# Side-chain changes in a nanobody against DNA damage-inducible protein I

Target, DNA damage-inducible protein I: MKIELTIDRMKKLPDGALPALESELLKRLSKQFDDCQLTIKRASNDGLTVFGGDKKEVEHILQETWESADEWFY

Starting nanobody (VHH): QVQLQESGGGLVQAGGSLRLTCALSERFIFPYSMGWFRQPPGKEREFVASLISFGGRTHYTDSVKGRFTISRDNAENTLYLQMNSLKTEDTAVYYCAADNANTRITLGSADYWGQGTQVTVSS

Here is the predicted structure of the unmutated complex.
């Protein structure tokens, strides 16, 4: 499964948030899916593309991961 | 295109409790912020509470700290304001608001607003 995540470059995020998100999101995805590949970059708009998997399930995991950042980003 | 709809307002005795609900028409899956504002009779709209999706961080105006709790239910796609120990000065129209920023929502930053729900606290 391949996942491409783009975050609007105008959104303010704490320093180091995206590397930490990449690590945590891969960890959570690997509990449910095999052979996950994740790409995260800053771009002009927010976006999520999922190849070879259930986009709805990835969306739920992503939302929960952002909202629990106090557990993985300290 | 995001629509917000408040409910749960009403008449309550001082010292009582109410829970306001804000239903969202669409799910936010990227960092965003939401909040509650209120407009007391004859006064300008003022900040009450906010929630930033990144880490679920919350902020409150001083007059409601310890009495009000903002929270969200992602399964129900709703924002809540639990109001305890209500005072007559809490009487206002309460508004739900949202924006696509990862910072505390303000009157000037909010992109989406609900229609408002009346809360009246009697002595």
């Amino acid at each position: 499964m391949k996942i491409e995540l783009t975050i609007d470059r105008m959104k303010k995020l704490p320093d180091g948030a995206l590397p930490a998100l990449e690590s945590e999101l891969l960890k959570r995805l690997s509990k449910q899916f095999d052979d996950c590949q994740l790409t995260i970059k800053r771009a002009s708009n927010d976006g999520l593309t999922v190849f070879g998997g259930d986009k709805k399930e990835v969306e739920h995991i992503l939302q929960e991961t952002w909202e629990s950042a106090d557990e993985w980003f300290y | 295109q995001v629509q917000l709809q408040e409910s749960g307002g009403g008449l309550v005795q001082a010292g009582g409790s109410l829970r306001l609900t804000c239903a969202l028409s669409e799910r936010f899956i990227f960092p965003y912020s939401m909040g509650w504002f209120r407009q007391p009779p004859g006064k300008e709209r003022e900040f009450v509470a906010s929630l930033i999706s990144f880490g679920g961080r919350t902020h409150y105006t001083d007059s409601v700290k310890g009495r009000f709790t903002i929270s969200r239910d992602n399964a129900e796609n709703t924002l809540y304001l639990q109001m305890n120990s209500l005072k007559t000065e809490d009487t206002a129209v309460y508004y739900c608001a949202a924006d696509n920023a990862n910072t505390r929502i303000t009157l000037g930053s909010a992109d989406y607003w609900g229609q408002g729900t009346q809360v009246t606290v009697s002595s």

The site combines a helical stretch of the target, including Glu59, Gln63, Trp66 and Glu67, with strand residues Leu5, Ile7 and Leu48 and the loop from Lys11 to Pro14. The nanobody approaches with all three CDR loops and with framework residues Arg72 and Asn74. Numbering is sequential along each chain, not by an antibody scheme.

Every structure and binding effect here is a computational prediction, not a measurement. Each mutant is made from the running best, initially the starting nanobody, and compared with it.

## Tyrosine in place of Phe54

Here tyrosine in place of Phe54 sharply lowers predicted binding. This CDR2 phenylalanine sits among the target's Leu13, Pro14, Ala17, Trp66, Ala69 and Phe73, and the mutant has no reliable placement. Such a nonpolar pocket plausibly offers neither room nor a partner for an added hydroxyl. Phe54 stays.

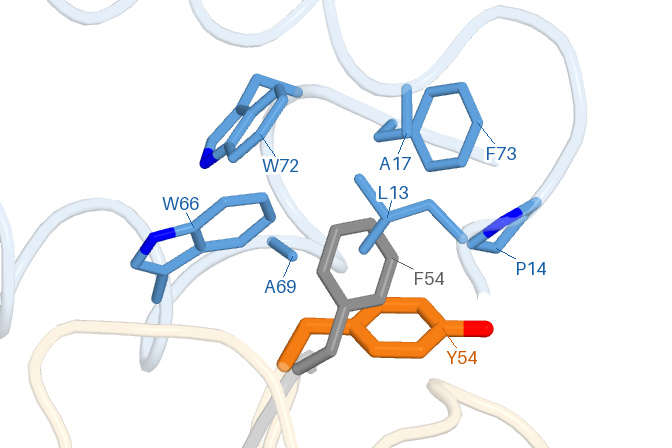
Tyrosine in place of Phe54, with the old side chain gray, the new one orange, and target residues including Leu13, Trp66 and Phe73 blue. Dashes in these pictures mark polar contacts in a single prediction; the discussion ignores those that don't recur across predictions.

## Tyrosine in place of Ile29

With tyrosine in place of Ile29, computed affinity decreases relative to the running best. The CDR1 isoleucine rests against the target's Leu48 and Glu59. The mutant's position on the target is uncertain, so a poor fit for the long, flat ring is only an inference. The change is dropped.

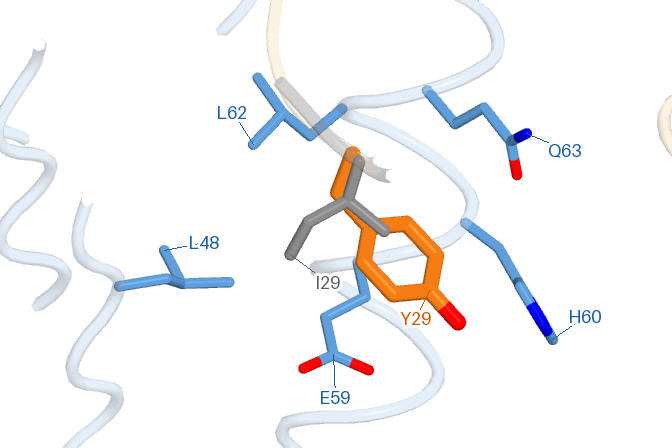
Tyrosine in place of Ile29, near target Leu48, Glu59 and Gln63.

## Methionine in place of Ile29

Methionine in place of Ile29 is predicted to be detrimental to binding. It leaves the target's Leu48 and lies along Glu59, Leu62 and Gln63, its backbone bonding to Trp66. Binder Arg27 gains a salt bridge to Glu67, but Phe28, Gly55 and Gly56 lose their backbone hydrogen bonds to the helix. Hydrophobicity alone seems insufficient, and Ile29 is retained.

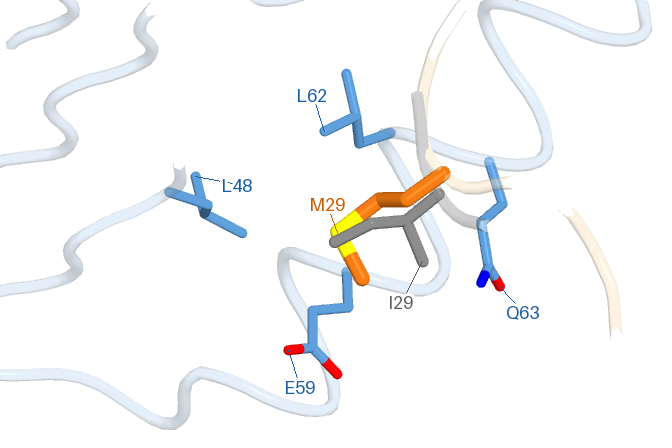
Methionine in place of Ile29, with target Leu48, Glu59, Leu62 and Gln63.

## Isoleucine in place of Gly55

In models of the complex, the mutant with isoleucine in place of Gly55 probably binds less favorably than the running best. The CDR2 glycine makes a backbone-to-backbone hydrogen bond with target Trp66. Isoleucine trades it for contact with Phe73, and binder Gly56 and Asn74 lose hydrogen bonds to Glu67. A side chain may hold the loop off the helix. Gly55 stays.

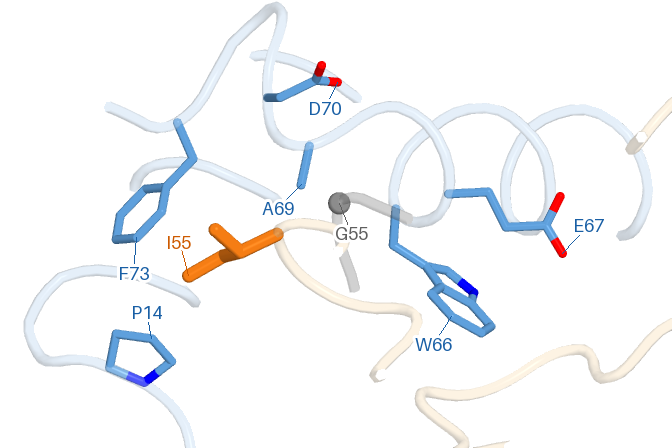
Isoleucine in place of Gly55, beside target Trp66, Glu67 and Phe73.

## Tyrosine in place of Phe30

What tyrosine in place of Phe30 produces is weaker predicted binding. In CDR1, the phenylalanine lies against the target's Leu5, Ile7, Asp46 and Gly47, whereas the mutant finds no well-defined binding mode. A longer, more polar ring may be hard to bury against these strands. The change is set aside.

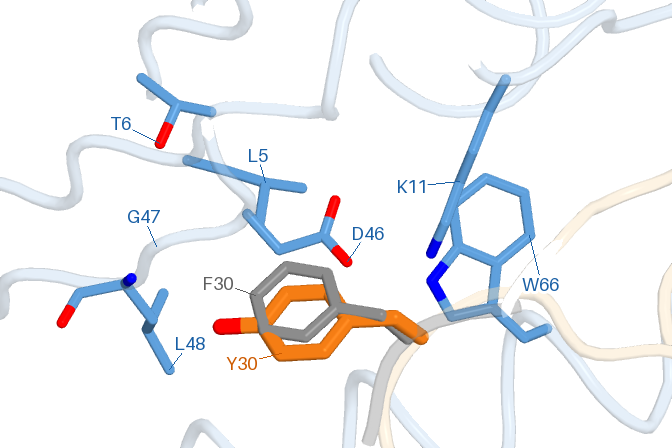
Tyrosine in place of Phe30, with target Leu5, Asp46, Gly47 and Trp66.

## Asparagine in place of Gly55

What asparagine in place of Gly55 does to modelled binding is weaken it. The complex is too uncertain to show what becomes of the backbone bond to target Trp66. Asparagine can often substitute for glycine in turns, so the result suggests that the space glycine leaves matters too. The running best is unchanged.

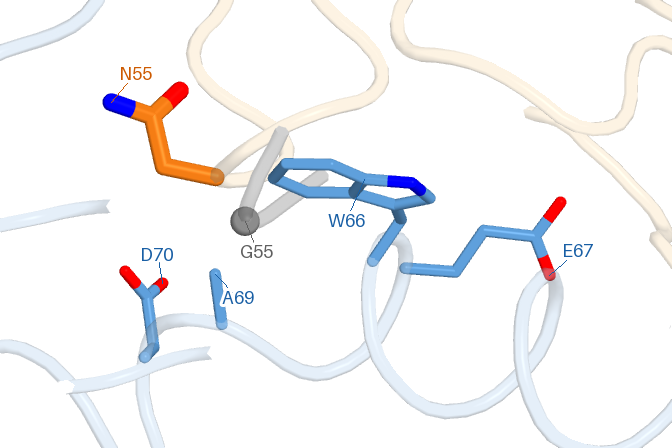
Asparagine in place of Gly55, near target Trp66, Glu67, Ala69 and Asp70.

## Asparagine in place of Thr103

Here asparagine in place of Thr103 raises predicted binding. Either residue at this CDR3 position only grazes target Lys12, so direct contact does not explain the gain. Farther away, binder Arg27 acquires a salt bridge to target Glu59, which may contribute. This mutant becomes the running best, and Asn103 is carried forward.

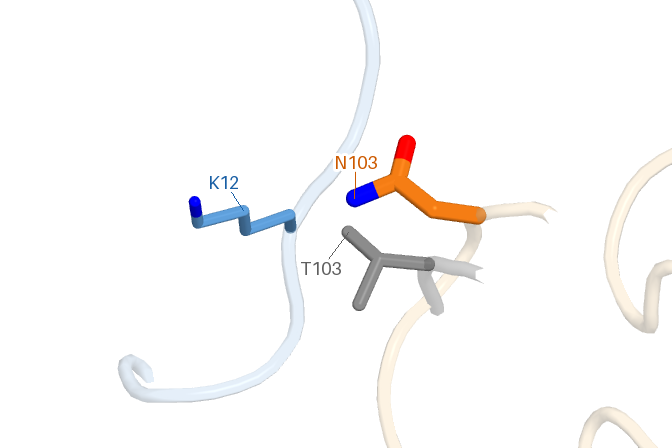
Asparagine in place of Thr103, next to target Lys12.

## Tryptophan in place of Ser53

With tryptophan in place of Ser53, computed affinity falls far below that of the running best. The CDR2 serine hydrogen-bonds to target Trp66, right beside the binder's Phe54. No dependable complex emerges for the mutant, and the indole is presumably too large for this spot. Ser53 stays.

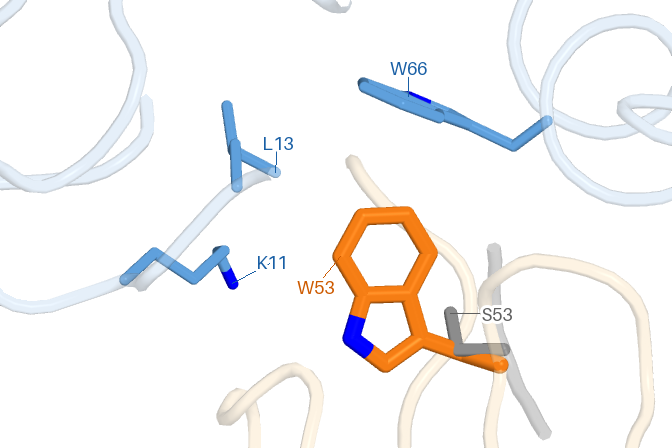
Tryptophan in place of Ser53, with target Lys11, Leu13 and Trp66.

## Glycine in place of Ala101

Glycine in place of Ala101 is expected to be strongly detrimental to binding. Neither residue holds a lasting contact with the target, so the contacts leave this unexplained. One possibility is that glycine loosens CDR3 between Asn100 and Asn102, which reach the target's Lys11 and Lys12. Alanine is kept.

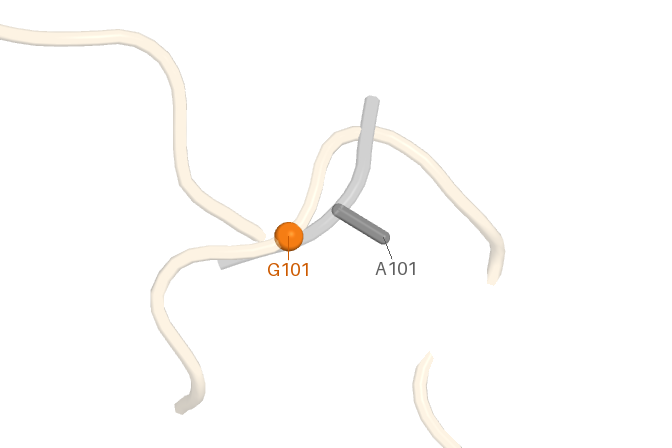
Glycine in place of Ala101, with no target residue close enough to draw.

## Glutamine in place of Gly56

In the computed complex, the mutant with glutamine in place of Gly56 binds less favorably than the running best. This CDR2 position keeps its backbone hydrogen bond to target Glu67, and the new side chain leans against that residue. However, the salt bridge from binder Arg27 to Glu59 disappears. The local contacts give no clear reason for the decline, and Gly56 remains.

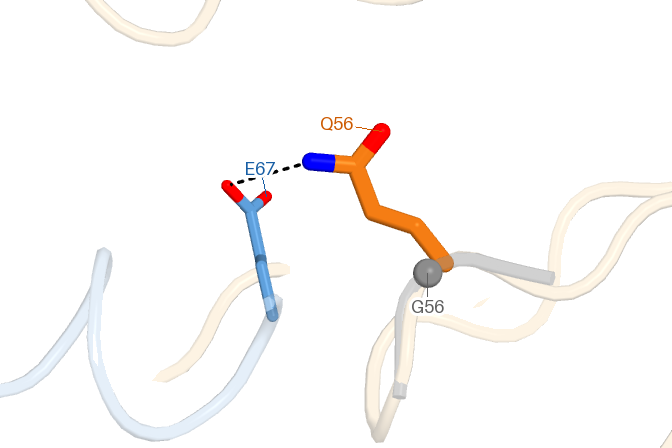
Glutamine in place of Gly56, beside target Glu67.

## Arginine in place of Ser53

What arginine in place of Ser53 produces is much weaker predicted binding. Where serine bonds to target Trp66, the mutant gives no trustworthy arrangement to inspect. Arginine's length is a plausible obstacle, and its charge may sit badly near the target's Lys11 and Lys12. It is not adopted.

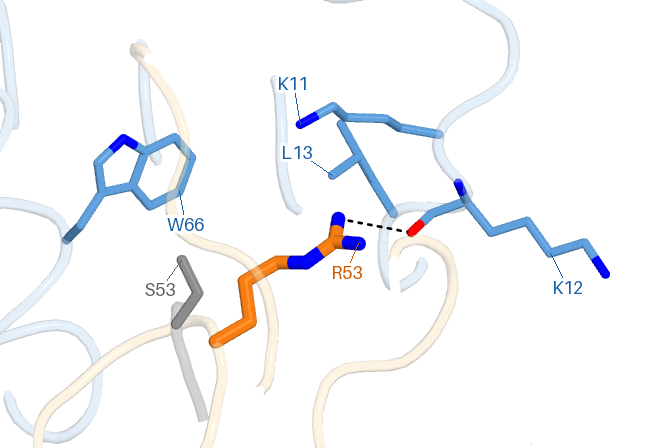
Arginine in place of Ser53, with target Lys11, Lys12, Leu13 and Trp66.

## Threonine in place of Ser53

What threonine in place of Ser53 does to modelled binding is weaken it greatly. Despite retaining a hydroxyl, threonine loses the hydrogen bond to target Trp66 and only brushes it and Glu67. CDR1 contacts rearrange too, with Arg27 losing its salt bridge to target Glu59. Even an extra methyl group seems to crowd this position, so serine stays.

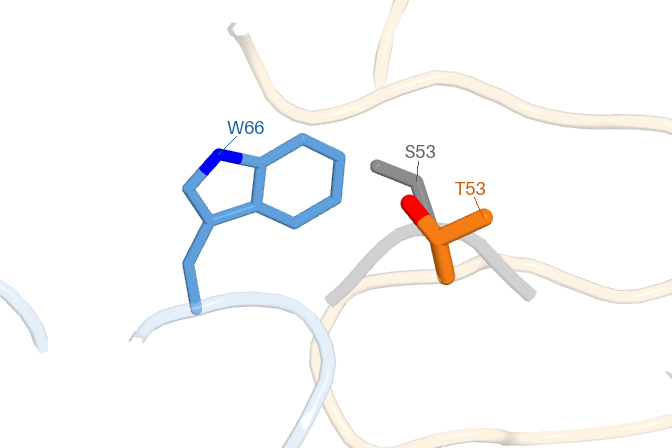
Threonine in place of Ser53, next to target Trp66.

## Isoleucine in place of Phe28

Here isoleucine in place of Phe28 lowers predicted binding substantially. Both residues hydrogen-bond to target Gln63 through the backbone. The loss appears next door, where binder Ile29 gives up the target's Asp46, Gly47 and Leu48, its partners in the running best. The ring may therefore support the shape of CDR1. Phe28 is retained.

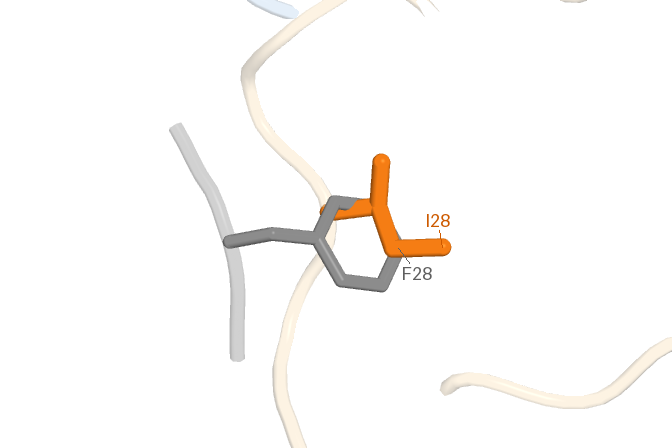
Isoleucine in place of Phe28, with no target residue within drawing range.

## Serine in place of Ile29

With serine in place of Ile29, computed affinity decreases relative to the running best. Serine leaves the target's Asp46, Gly47 and Leu48 and hydrogen-bonds to Glu59, Gln63 and, through its backbone, Trp66. The nanobody shifts, and its Arg27 switches from Glu59 to Glu67. Taken with tyrosine and methionine, this suggests that a compact, branched hydrophobe seats the loop best. Ile29 stays.

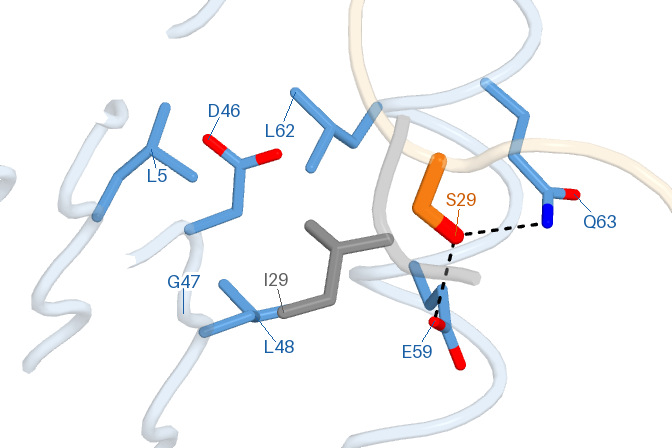
Serine in place of Ile29, among target Asp46, Gly47, Leu48, Glu59 and Gln63.

## Tyrosine in place of Ser53

Tyrosine in place of Ser53 is predicted to be highly detrimental to binding. The mutant does not settle convincingly on the target. Its hydroxyl sits at the far end of a ring, probably unable to reproduce serine's short reach to target Trp66. The change is discarded.

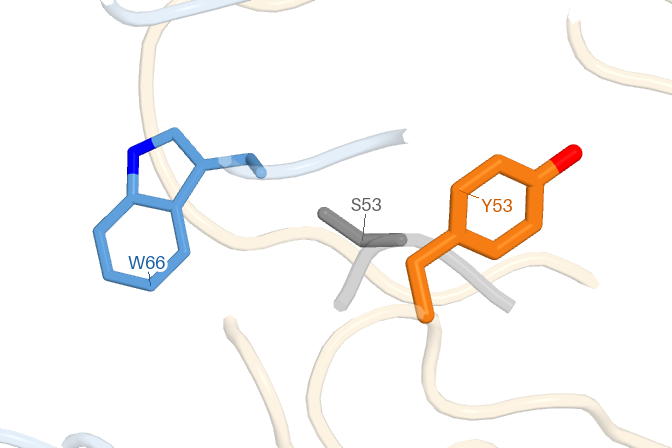
Tyrosine in place of Ser53, beside target Trp66.

## Valine in place of Gly55

In the modelled complex, the mutant with valine in place of Gly55 binds far less favorably than the running best. The backbone bond to target Trp66 gives way to a glancing contact with Phe73. The nanobody moves, and its Phe28 loses the bond to Gln63. As with isoleucine and asparagine, a side chain seems to obstruct the close approach. Gly55 is kept.

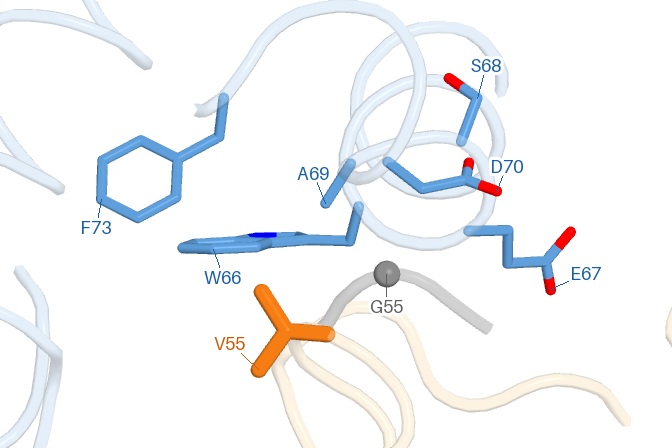
Valine in place of Gly55, near target Trp66, Glu67, Ala69 and Phe73.

## Valine in place of Phe54

What valine in place of Phe54 produces is a large drop in predicted binding. In the running best, the ring fills the target pocket around Leu13, Pro14, Trp66, Trp72 and Phe73. The mutant cannot be placed with confidence. Valine is presumably too short, and with the tyrosine result this points to a need for a large, wholly nonpolar group. Phe54 remains.

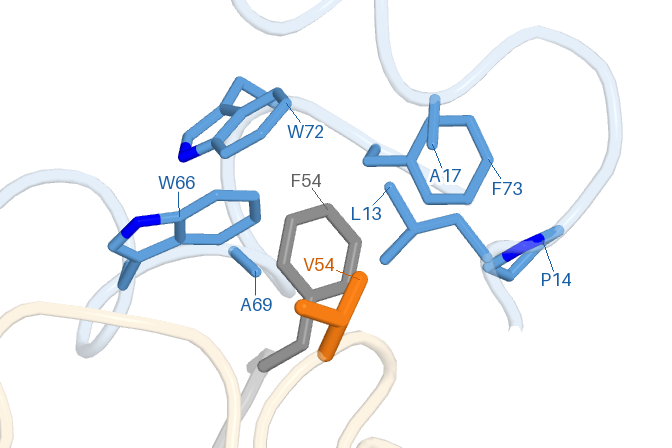
Valine in place of Phe54, with target Leu13, Pro14, Trp66, Trp72 and Phe73.

## Asparagine in place of Ser53

What asparagine in place of Ser53 does to computed binding is weaken it. The position still bonds to target Trp66, but now through its backbone. Binder Pro31 loses contact with Trp66, while Asn102 gains contact with Lys12. Every replacement tried here is larger than serine, consistent with tight space. Serine is retained.

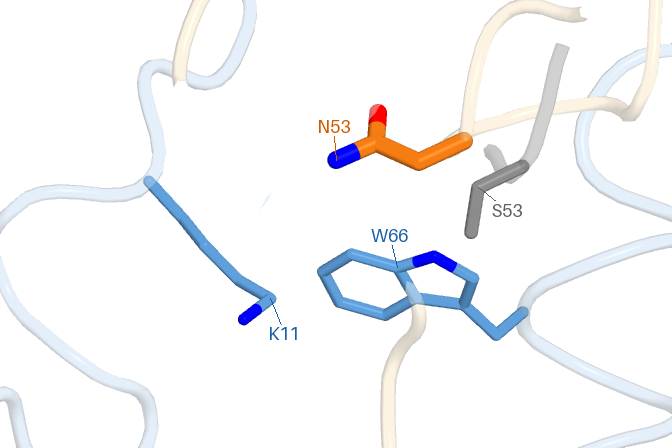
Asparagine in place of Ser53, with target Lys11 and Trp66.

## Isoleucine in place of Phe30

Here isoleucine in place of Phe30 raises predicted binding greatly. It keeps the target's Ile7, Lys11, Asp46 and Trp66 as partners and gives up Leu5 and Leu62. Binder Asn100 gains a hydrogen bond to target Asp8, and Asn74 comes to rest against Gln63. Since the bulkier tyrosine fares worse than phenylalanine, a smaller hydrophobe may let the surrounding loops seat better. The change is carried forward.

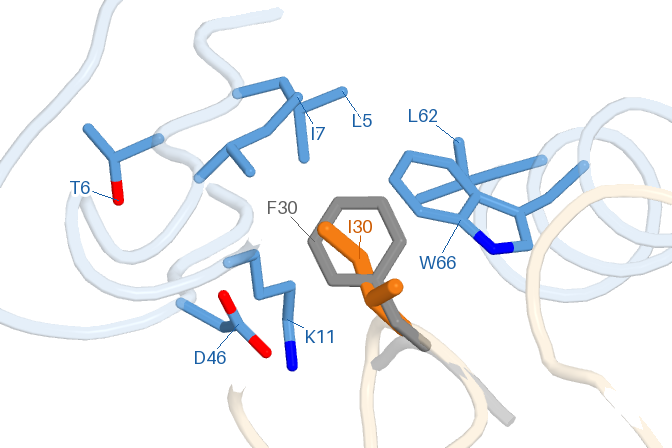
Isoleucine in place of Phe30, among target Leu5, Ile7, Lys11, Asp46, Leu62 and Trp66.

## What the predictions favor against this target

The overall best design carries Ile30 and Asn103. It is predicted to bind far better than the start, with a confidently modelled interface.

Final nanobody: QVQLQESGGGLVQAGGSLRLTCALSERFIIPYSMGWFRQPPGKEREFVASLISFGGRTHYTDSVKGRFTISRDNAENTLYLQMNSLKTEDTAVYYCAADNANNRITLGSADYWGQGTQVTVSS

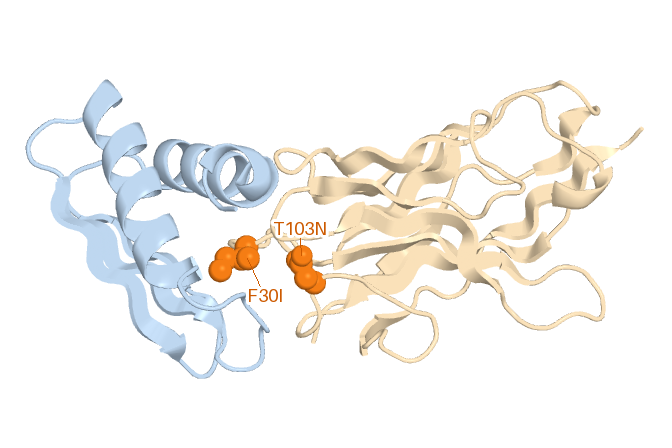
The whole final complex, with the target pale blue, the binder pale orange, and the changed side chains, Ile30 and Asn103, as orange spheres.

In CDR2, the predictions favor phenylalanine at binder position 54, filling the nonpolar pocket by target Trp66 and Phe73. Its neighbors should stay small: Ser53 to hydrogen-bond with Trp66, and Gly55 and Gly56 to lay their backbone against Trp66 and Glu67.

In CDR1, they favor compact, branched hydrophobes, with Ile29 against target Leu48 and Ile30 against Ile7 and Trp66, preceded by Phe28 as a likely support. In CDR3 they favor Ala101 and Asn103, possibly through loop shape.

Polar contacts complete the modelled interface, though the residues making most of them are untested. Binder Arg27, Arg57 and Arg72 pair with target Glu59, Asp70 and Glu67 respectively, while Asn100 and Asn102 reach the stretch from Asp8 to Lys12.

The predictions argue against enlarging positions 53, 55 or 56, putting tyrosine at 29, 30 or 54, shrinking Phe54, or introducing glycine at 101. A new contact is a poor guide by itself when it comes at the expense of the backbone hydrogen bonds along the target's helix.